# Designing a minibinder against a Bacillus safensis GP-PDE domain protein

The target is a GP-PDE domain-containing protein from Bacillus safensis, possibly a single domain of it. The site includes the target's first strand, the strand around Phe158 and the stretch from there to its C-terminus.

Target sequence: MYIIAHRGSSSAAPENTIAAFDLAVQQGADYIELDVQLTMDQHVAVIHDDTVNRTTNGSGLVKSYTLDRLKKLDAGSWFDSQYANERIPTLQEILKRYAHRVGILIEIKHPKRQIGIEKAVVDIINRFAYSRHIMVQSFDANALQRVKAYAPSLRTAFIIKPSAFKLTKKKNSGVQLLCQLP

Starting binder, 64 residues: MDPRNFVRVRPGEDIAEALRRAQGSPNVPLEGSPYTYEELEAEVRAEYPGLGPDVPVLFISDDD

Structure prediction before any mutation:
């Protein structure tokens, strides 16, 4: 049984921050799960949305920020004022802090909106000796194929929602499943 | 790795709640399905033949 802390301990601390990841490790999670986005200057930021609006005091697209500008945003006060010192992490910072301590599950979203994200993620992972404790997941099978091409030994997982299968044909009479993906 | 052993913490759920829930039904996304995990996985692999056998399929809950 492996517990995956989705964006860290996100019910008790601001999602995708060091505070949320520290708490998840303290609470005995087997994996911390995080989301990644490219910045304007091609750094890999740890944030779920393609905009900064919901989880920071800023506004606009992550890809419209340099890392230096992203690092000025308050990433914690939206959750509670005690977290006002939280900042958007980089993937490199998270791997440095946690990869020797806990499993890391990295989600690549919408790779067509983030040209180069797979290589950027793999290049960062390759800096650490704990790569067997790191797994890359995606809803996009082509993104996973590109990750495997860059790093054949890197663990990957394909993620999918059961609702993506519109079962308009029943299995019981030899009828094929119809698979519809977003 | 056995993807049926992974328990993803739900939105608004803490880790202690997820651990208690996991004792009952670790693979919730297949609950109420007429298909087994293996049957759904086979359909996914038929649709995505480029997925290697070493790439697990994780079914994520529809909780939002």
């Amino acid at each position: 049984m492996y517990i995956i802390a989705h964006r860290g301990s996100s019910s008790a601390a601001p999602e995708n921050t060091i505070a949320a990841f520290d708490l998840a490790v303290q609470q005995g999670a087997d994996y911390i799960e995080l989301d990644v986005q490219l910045t304007m200057d091609q750094h890999v930021a740890v944030i779920h949305d393609d905009t900064v609006n919901r989880t920071t005091n800023g506004s606009g697209l992550v890809k419209s920020y340099t890392l230096d500008r992203l690092k000025k945003l308050d990433a914690g006060s939206w959750f509670d004022s005690q977290y006002a010192n939280e900042r958007i992490p980089t993937l490199q910072e998270i791997l440095k802090r946690y990869a020797h301590r806990v499993g890391i599950l990295i989600e690549i979203k919408h790779p067509k909106r983030q040209i180069g994200i797979e290589k950027a993620v793999v290049d960062i992972i390759n800096r650490f000796a704990y790569s067997r404790h790191i797994m890359v997941q995606s809803f996009d099978a082509n993104a996973l194929q590109r990750v495997k091409a860059y790093a054949p030994s890197l663990r990957t997982a394909f993620i999918i929602k059961p609702s993506a299968f519109k079962l308009t044909k029943k299995k019981n009479s030899g009828v094929q499943l119809l698979c519809q993906l977003p | 790795m056995d993807p049926r052993n992974f328990v993803r913490v739900r939105p608004g759920e803490d880790i202690a709640e997820a651990l208690r829930r996991a004792q009952g039904s670790p693979n919730v996304p297949l609950e109420g399905s007429p298909y087994t995990y293996e049957e759904l996985e086979a359909e996914v692999r038929a649709e995505y033949p480029g997925l290697g056998p070493d790439v697990p399929v994780l079914f994520i809950s529809d909780d939002d």

All structures and binding changes here are computational predictions, not measurements. Each design makes substitutions in the binder's parent sequence, the best so far, and is compared with it.

## The binder's strands and nearby side chains

Q: What comes of tyrosine in place of Arg8 and phenylalanine in place of Leu30?

A: The design outperforms in silico and becomes the parent sequence. Tyr8 keeps arginine's hydrogen bond to target Gln137 and adds packing against target Ile4. Phe30 reaches target Pro162 and Leu167, where leucine had no lasting contact. Either ring may help by covering nonpolar surface.

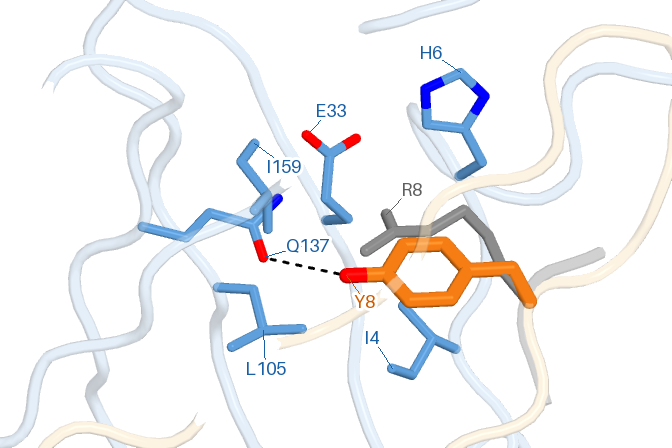
Tyrosine in place of Arg8 near target Ile4, Leu105 and Gln137, with the old side chain gray, the new orange and target residues blue. Only one of the repeated predictions is pictured each time, with dashes for its possible hydrogen bonds; the text follows the consensus of the predictions, so the two can differ.

Q: What about lysine in place of Glu47 and methionine in place of Leu58?

A: These are predicted to stabilize the complex and are carried forward. Lys47 trades contact with target Cys179 for packing on Leu181 and a hydrogen bond to Pro182's backbone. Its positive charge may suit the chain's end. Met58 loses target Ile159 but keeps the backbone bonds to Phe158 and Ile160.

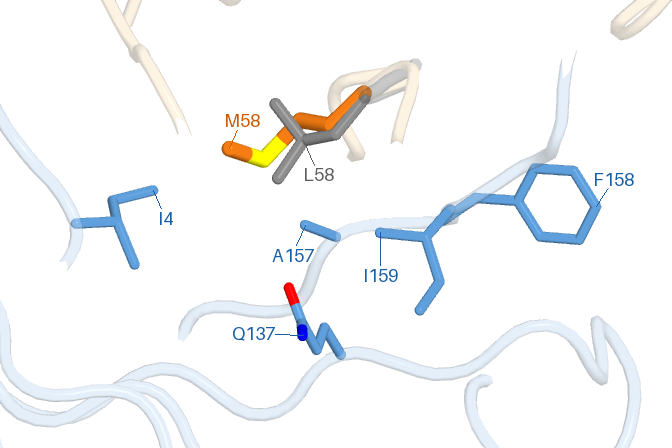
Methionine in place of Leu58, near target Ala157, Phe158 and Ile159.

## The second helix and its flanks

Q: How does alanine in place of Glu43 fare, with isoleucine in place of Phe59?

A: It performs about the same in silico, so the parent sequence stays. Glu43 lay against target Phe165 and Cys179 through Leu181, whereas alanine touches only Val175. Ile59 keeps target Ile160 and Phe165 and adds Pro162, perhaps offsetting that loss.

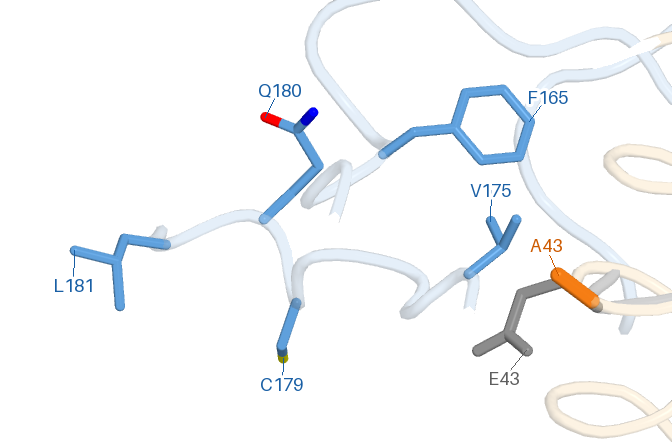
Alanine in place of Glu43, with target Phe165, Val175 and Leu181.

Q: What follows from glutamine in place of Tyr35 and arginine in place of Glu43?

A: The design underperforms in silico and is dropped. Tyr35 rested on target Leu167, Leu177 and Cys179, contacts that glutamine cannot hold, and Arg43 only grazes target Cys179 and Leu181. Both substitutions give up packing on a largely hydrophobic patch, a likely cost.

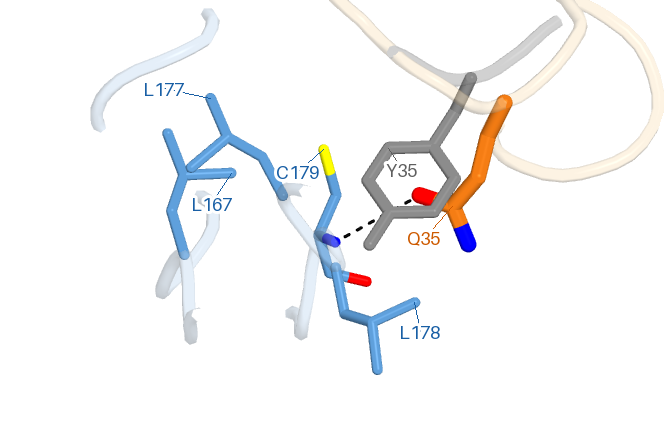
Glutamine in place of Tyr35, near target Leu167, Leu177 and Cys179.

Q: What happens with tyrosine in place of Glu39 and proline in place of Asp54?

A: They are predicted to destabilize the complex greatly, and neither is kept. Proline removes Asp54's salt bridge to target Lys148, Tyr39 finds no stable partner, and the binder shifts position. The lost charge pair may matter, though proline also constrains the backbone.

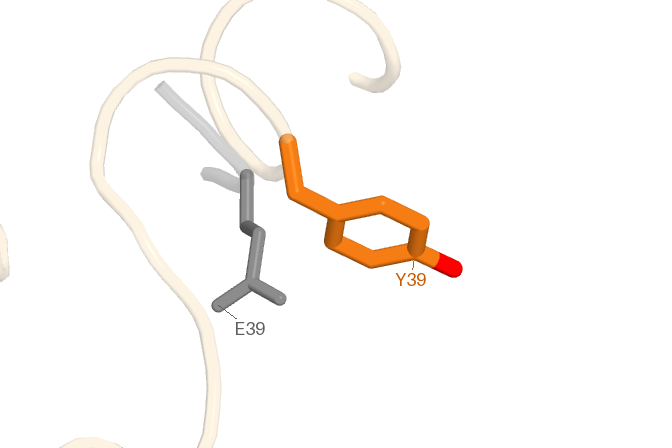
Tyrosine in place of Glu39, with no target residue close enough to draw.

Q: And tryptophan in place of Leu51, with leucine in place of Phe59?

A: This design underperforms badly in silico and is set aside. Leu51 touched target Phe158, and Phe59 covered target Ile160 and Phe165. The variant has no reliably predicted placement, so crowding by tryptophan is only a guess.

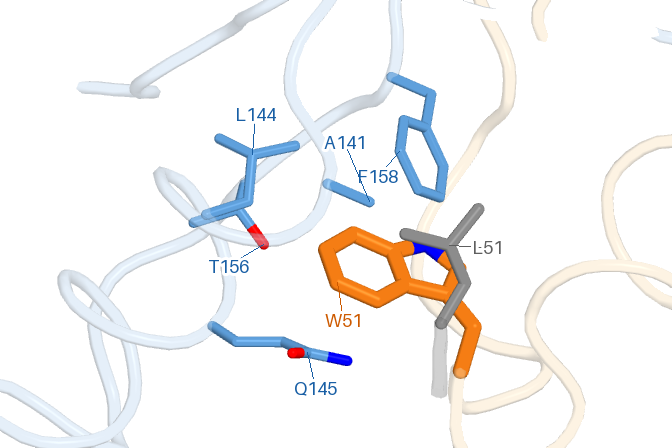
Tryptophan in place of Leu51, with target Ala141, Leu144 and Phe158.

## The first strand, helices and loops

Q: What is the effect of tyrosine in place of Val7 and isoleucine in place of Glu43?

A: The pair outperforms in silico, giving a new parent sequence. Tyr7 loses target Ile3 but keeps Met1 and the backbone bonds to Tyr2 and Ile4, while binder Gln23 gains target Met1. Ile43 gives up a hydrogen bond yet still packs against target Phe165, Cys179 and Leu181, which plausibly prefer an uncharged neighbor.

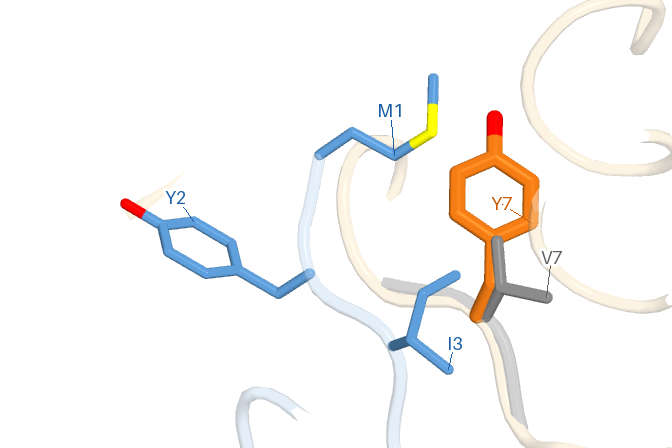
Tyrosine in place of Val7, beside target Met1, Tyr2 and Ile3.

Q: How do glutamine in place of Ala22 and lysine in place of Leu51 fare?

A: The complex is predicted to be strongly destabilized, so both are discarded. Ala22 touched target Met1, and Leu51 sat against target Ala141 and Phe158. Polar groups may suit these nonpolar spots poorly, but the binder's position is too uncertain to tell.

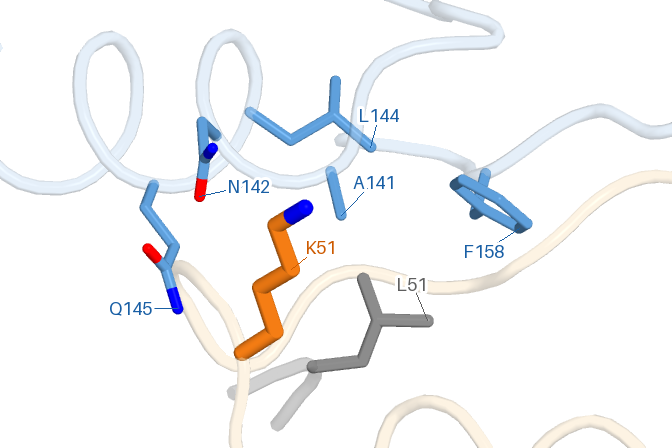
Lysine in place of Leu51, overlaid on the parent's pose near target Ala141 and Phe158.

Q: What about phenylalanine in place of Tyr35, aspartate in place of Ser61 and tyrosine in place of Asp62?

A: Together they are predicted to stabilize the complex, and all join the parent sequence. Phe35 loses tyrosine's hydrogen bonds but still covers target Leu167, Leu177 and Cys179, suggesting that the ring is what counts. Asp61 makes no persistent contact. Tyr62 exchanges hydrogen bonds with target Ser163 for packing on His6.

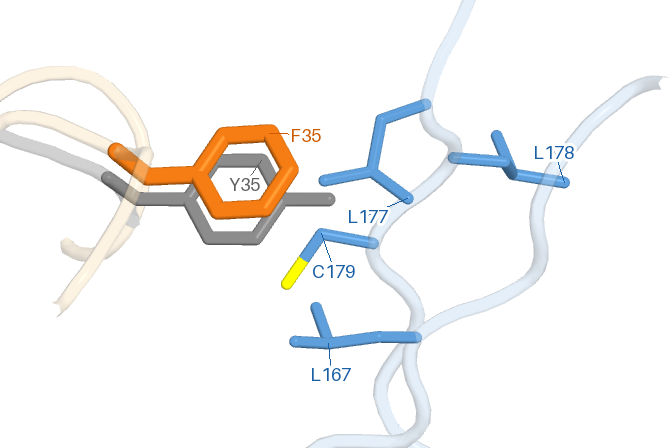
Phenylalanine in place of Tyr35, near target Leu167, Leu177 and Cys179.

## The two ends of the binder

Q: What results from tyrosine in place of Asn5 and asparagine in place of Tyr8?

A: The design underperforms in silico and is not kept. Position 5 makes the same backbone bond to target Tyr2 either way. Asn8 retains target Ile4 but loses Leu105 and Gln137, probably because it is too short.

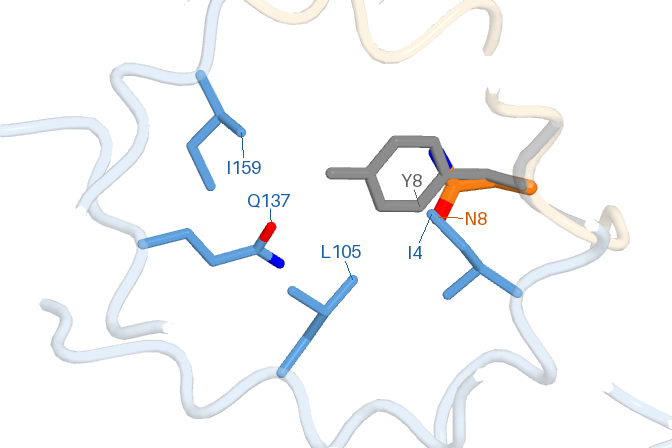
Asparagine in place of Tyr8, with target Ile4, Leu105 and Gln137.

Q: And isoleucine in place of Tyr7, with asparagine in place of Gln23?

A: These are predicted to destabilize the complex, leaving the parent sequence unchanged. Ile7 regains target Ile3, but the shorter Asn23 loses target Met1. Binder Tyr8, Pro34 and Phe35 also shed contacts, which may outweigh gains around the second helix.

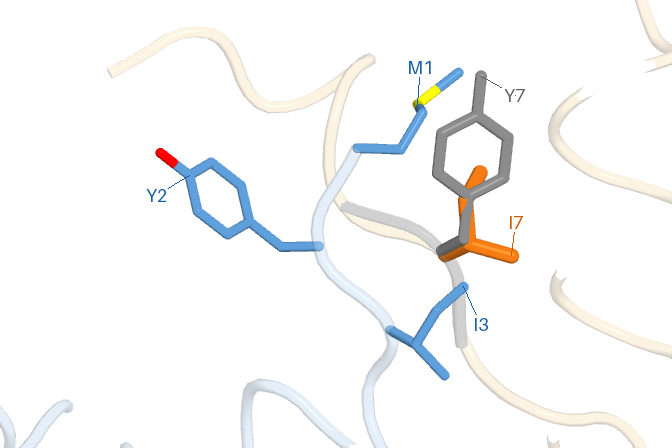
Isoleucine in place of Tyr7, beside target Met1 and Ile3.

Q: What comes of phenylalanine in place of Ala18 and valine in place of Asp64?

A: The design underperforms by a wide margin in silico and is dropped. Phe18 packs on target Ile3, which alanine only brushed. Val64 removes a like charge near target Glu107 and gains His6 and Phe139. These contacts do not explain the result, although binder Ala22 and Gln23 both lose target Met1.

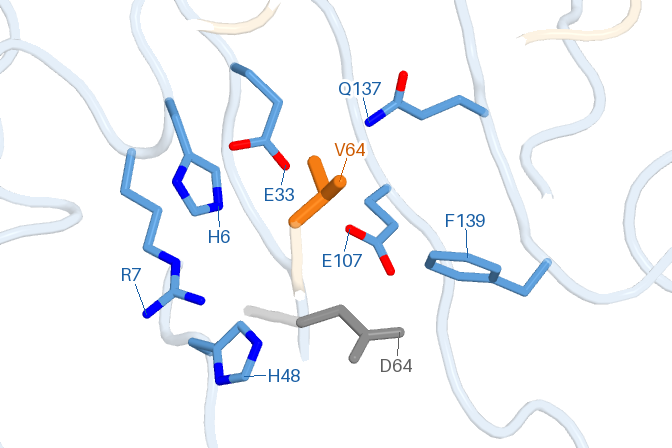
Valine in place of Asp64, near target His6, Glu107 and Phe139.

## The binder's loops and their neighbors

Q: How does valine in place of Leu40 fare, with isoleucine in place of Leu51?

A: It underperforms in silico, so both leucines stay. Val40 still touches target Phe165, while Ile51 keeps target Phe158 but loses Ala141. Binder Phe35, Ile43 and Val44 lose contacts too, suggesting that shape matters as well as hydrophobicity.

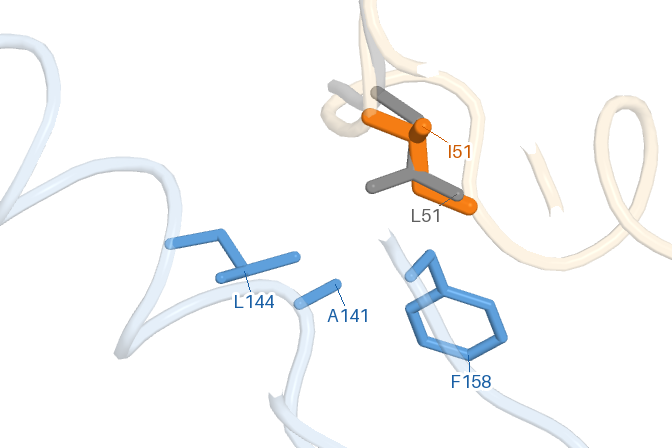
Isoleucine in place of Leu51, near target Ala141, Leu144 and Phe158.

Q: What about tryptophan in place of Val9, threonine in place of Glu13 and isoleucine in place of Phe30?

A: The trio is predicted to destabilize the complex and is left behind. Trp9 adds target Ala5 and Ser9, Thr13 skims target Ser11 as glutamate did, and Ile30 adds target Phe165. Binder Ile15 changes partners and Val44 loses target Leu181, but no clear cause emerges.

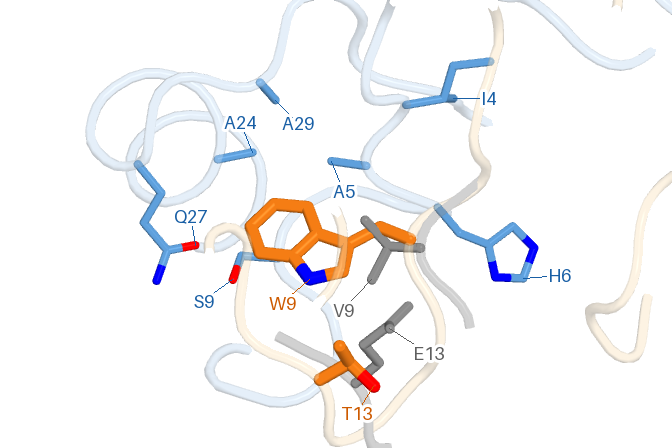
Tryptophan in place of Val9 and threonine in place of Glu13, near target Ile4, Ala5 and Ser9.

Q: What happens with tyrosine in place of Gln23 and phenylalanine in place of Val57?

A: The design underperforms sharply in silico and is not adopted. Tyr23 loses target Met1, Phe57 contacts target Phe158 just as valine did, and binder Ile60 loses target Ile159. These small losses hardly explain so large a drop.

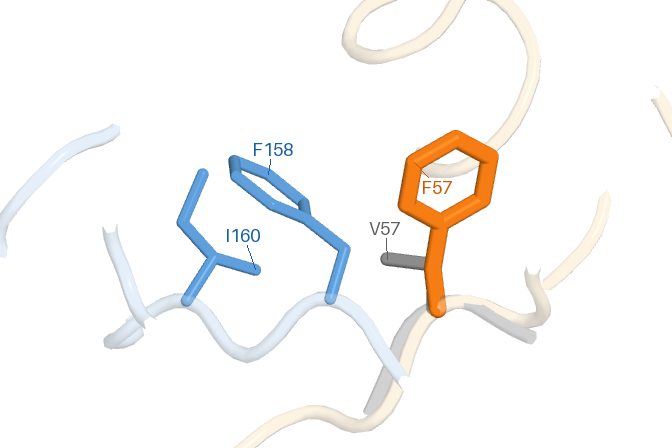
Phenylalanine in place of Val57, beside target Phe158 and Ile160.

## The whole interface

The best design is the one that introduced Phe35, Asp61 and Tyr62, and it also carries Tyr7, Tyr8, Phe30, Ile43, Lys47 and Met58. It far outperforms the starting binder in silico, with a confidently predicted interface.

Final sequence: MDPRNFYYVRPGEDIAEALRRAQGSPNVPFEGSPFTYEELEAIVRAKYPGLGPDVPVMFIDYDD

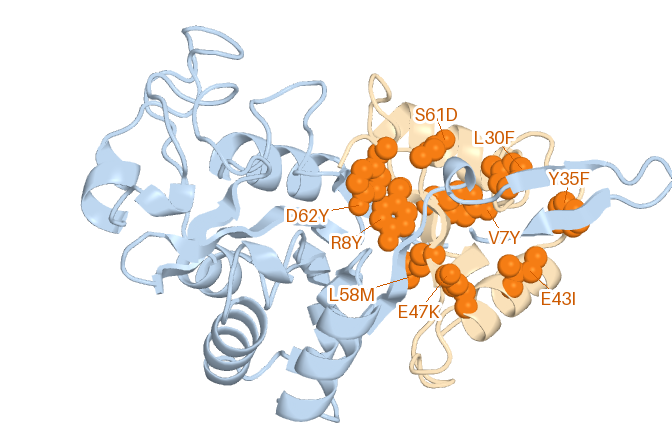
The final complex, with the target pale blue, the binder pale orange and substituted side chains as orange spheres.

Because substitutions came in groups, individual preferences are inferences. The predictions favor backbone pairing along two target strands: binder residues 5, 7 and 9 with target Tyr2 and Ile4, and binder residues 56, 58 and 60 with target Phe158 and Ile160.

Around this frame, they favor tyrosine at binder positions 7 and 8, the latter spanning target Ile4, Leu105 and Gln137. An aromatic ring at 35 and isoleucine at 43 suit the target's hydrophobic stretch from Phe165 to Leu181. They also favor keeping binder Leu51 against target Phe158, Asp54 opposite target Lys148, Lys47 by the target's C-terminus, and Ala22 and Gln23 against target Met1.

The predictions argue against glutamine at 35 together with arginine at 43, shortening Tyr8, replacing Leu51 or putting proline at 54. Added bulk on the first helix also accompanies large predicted losses, even where it creates a new contact.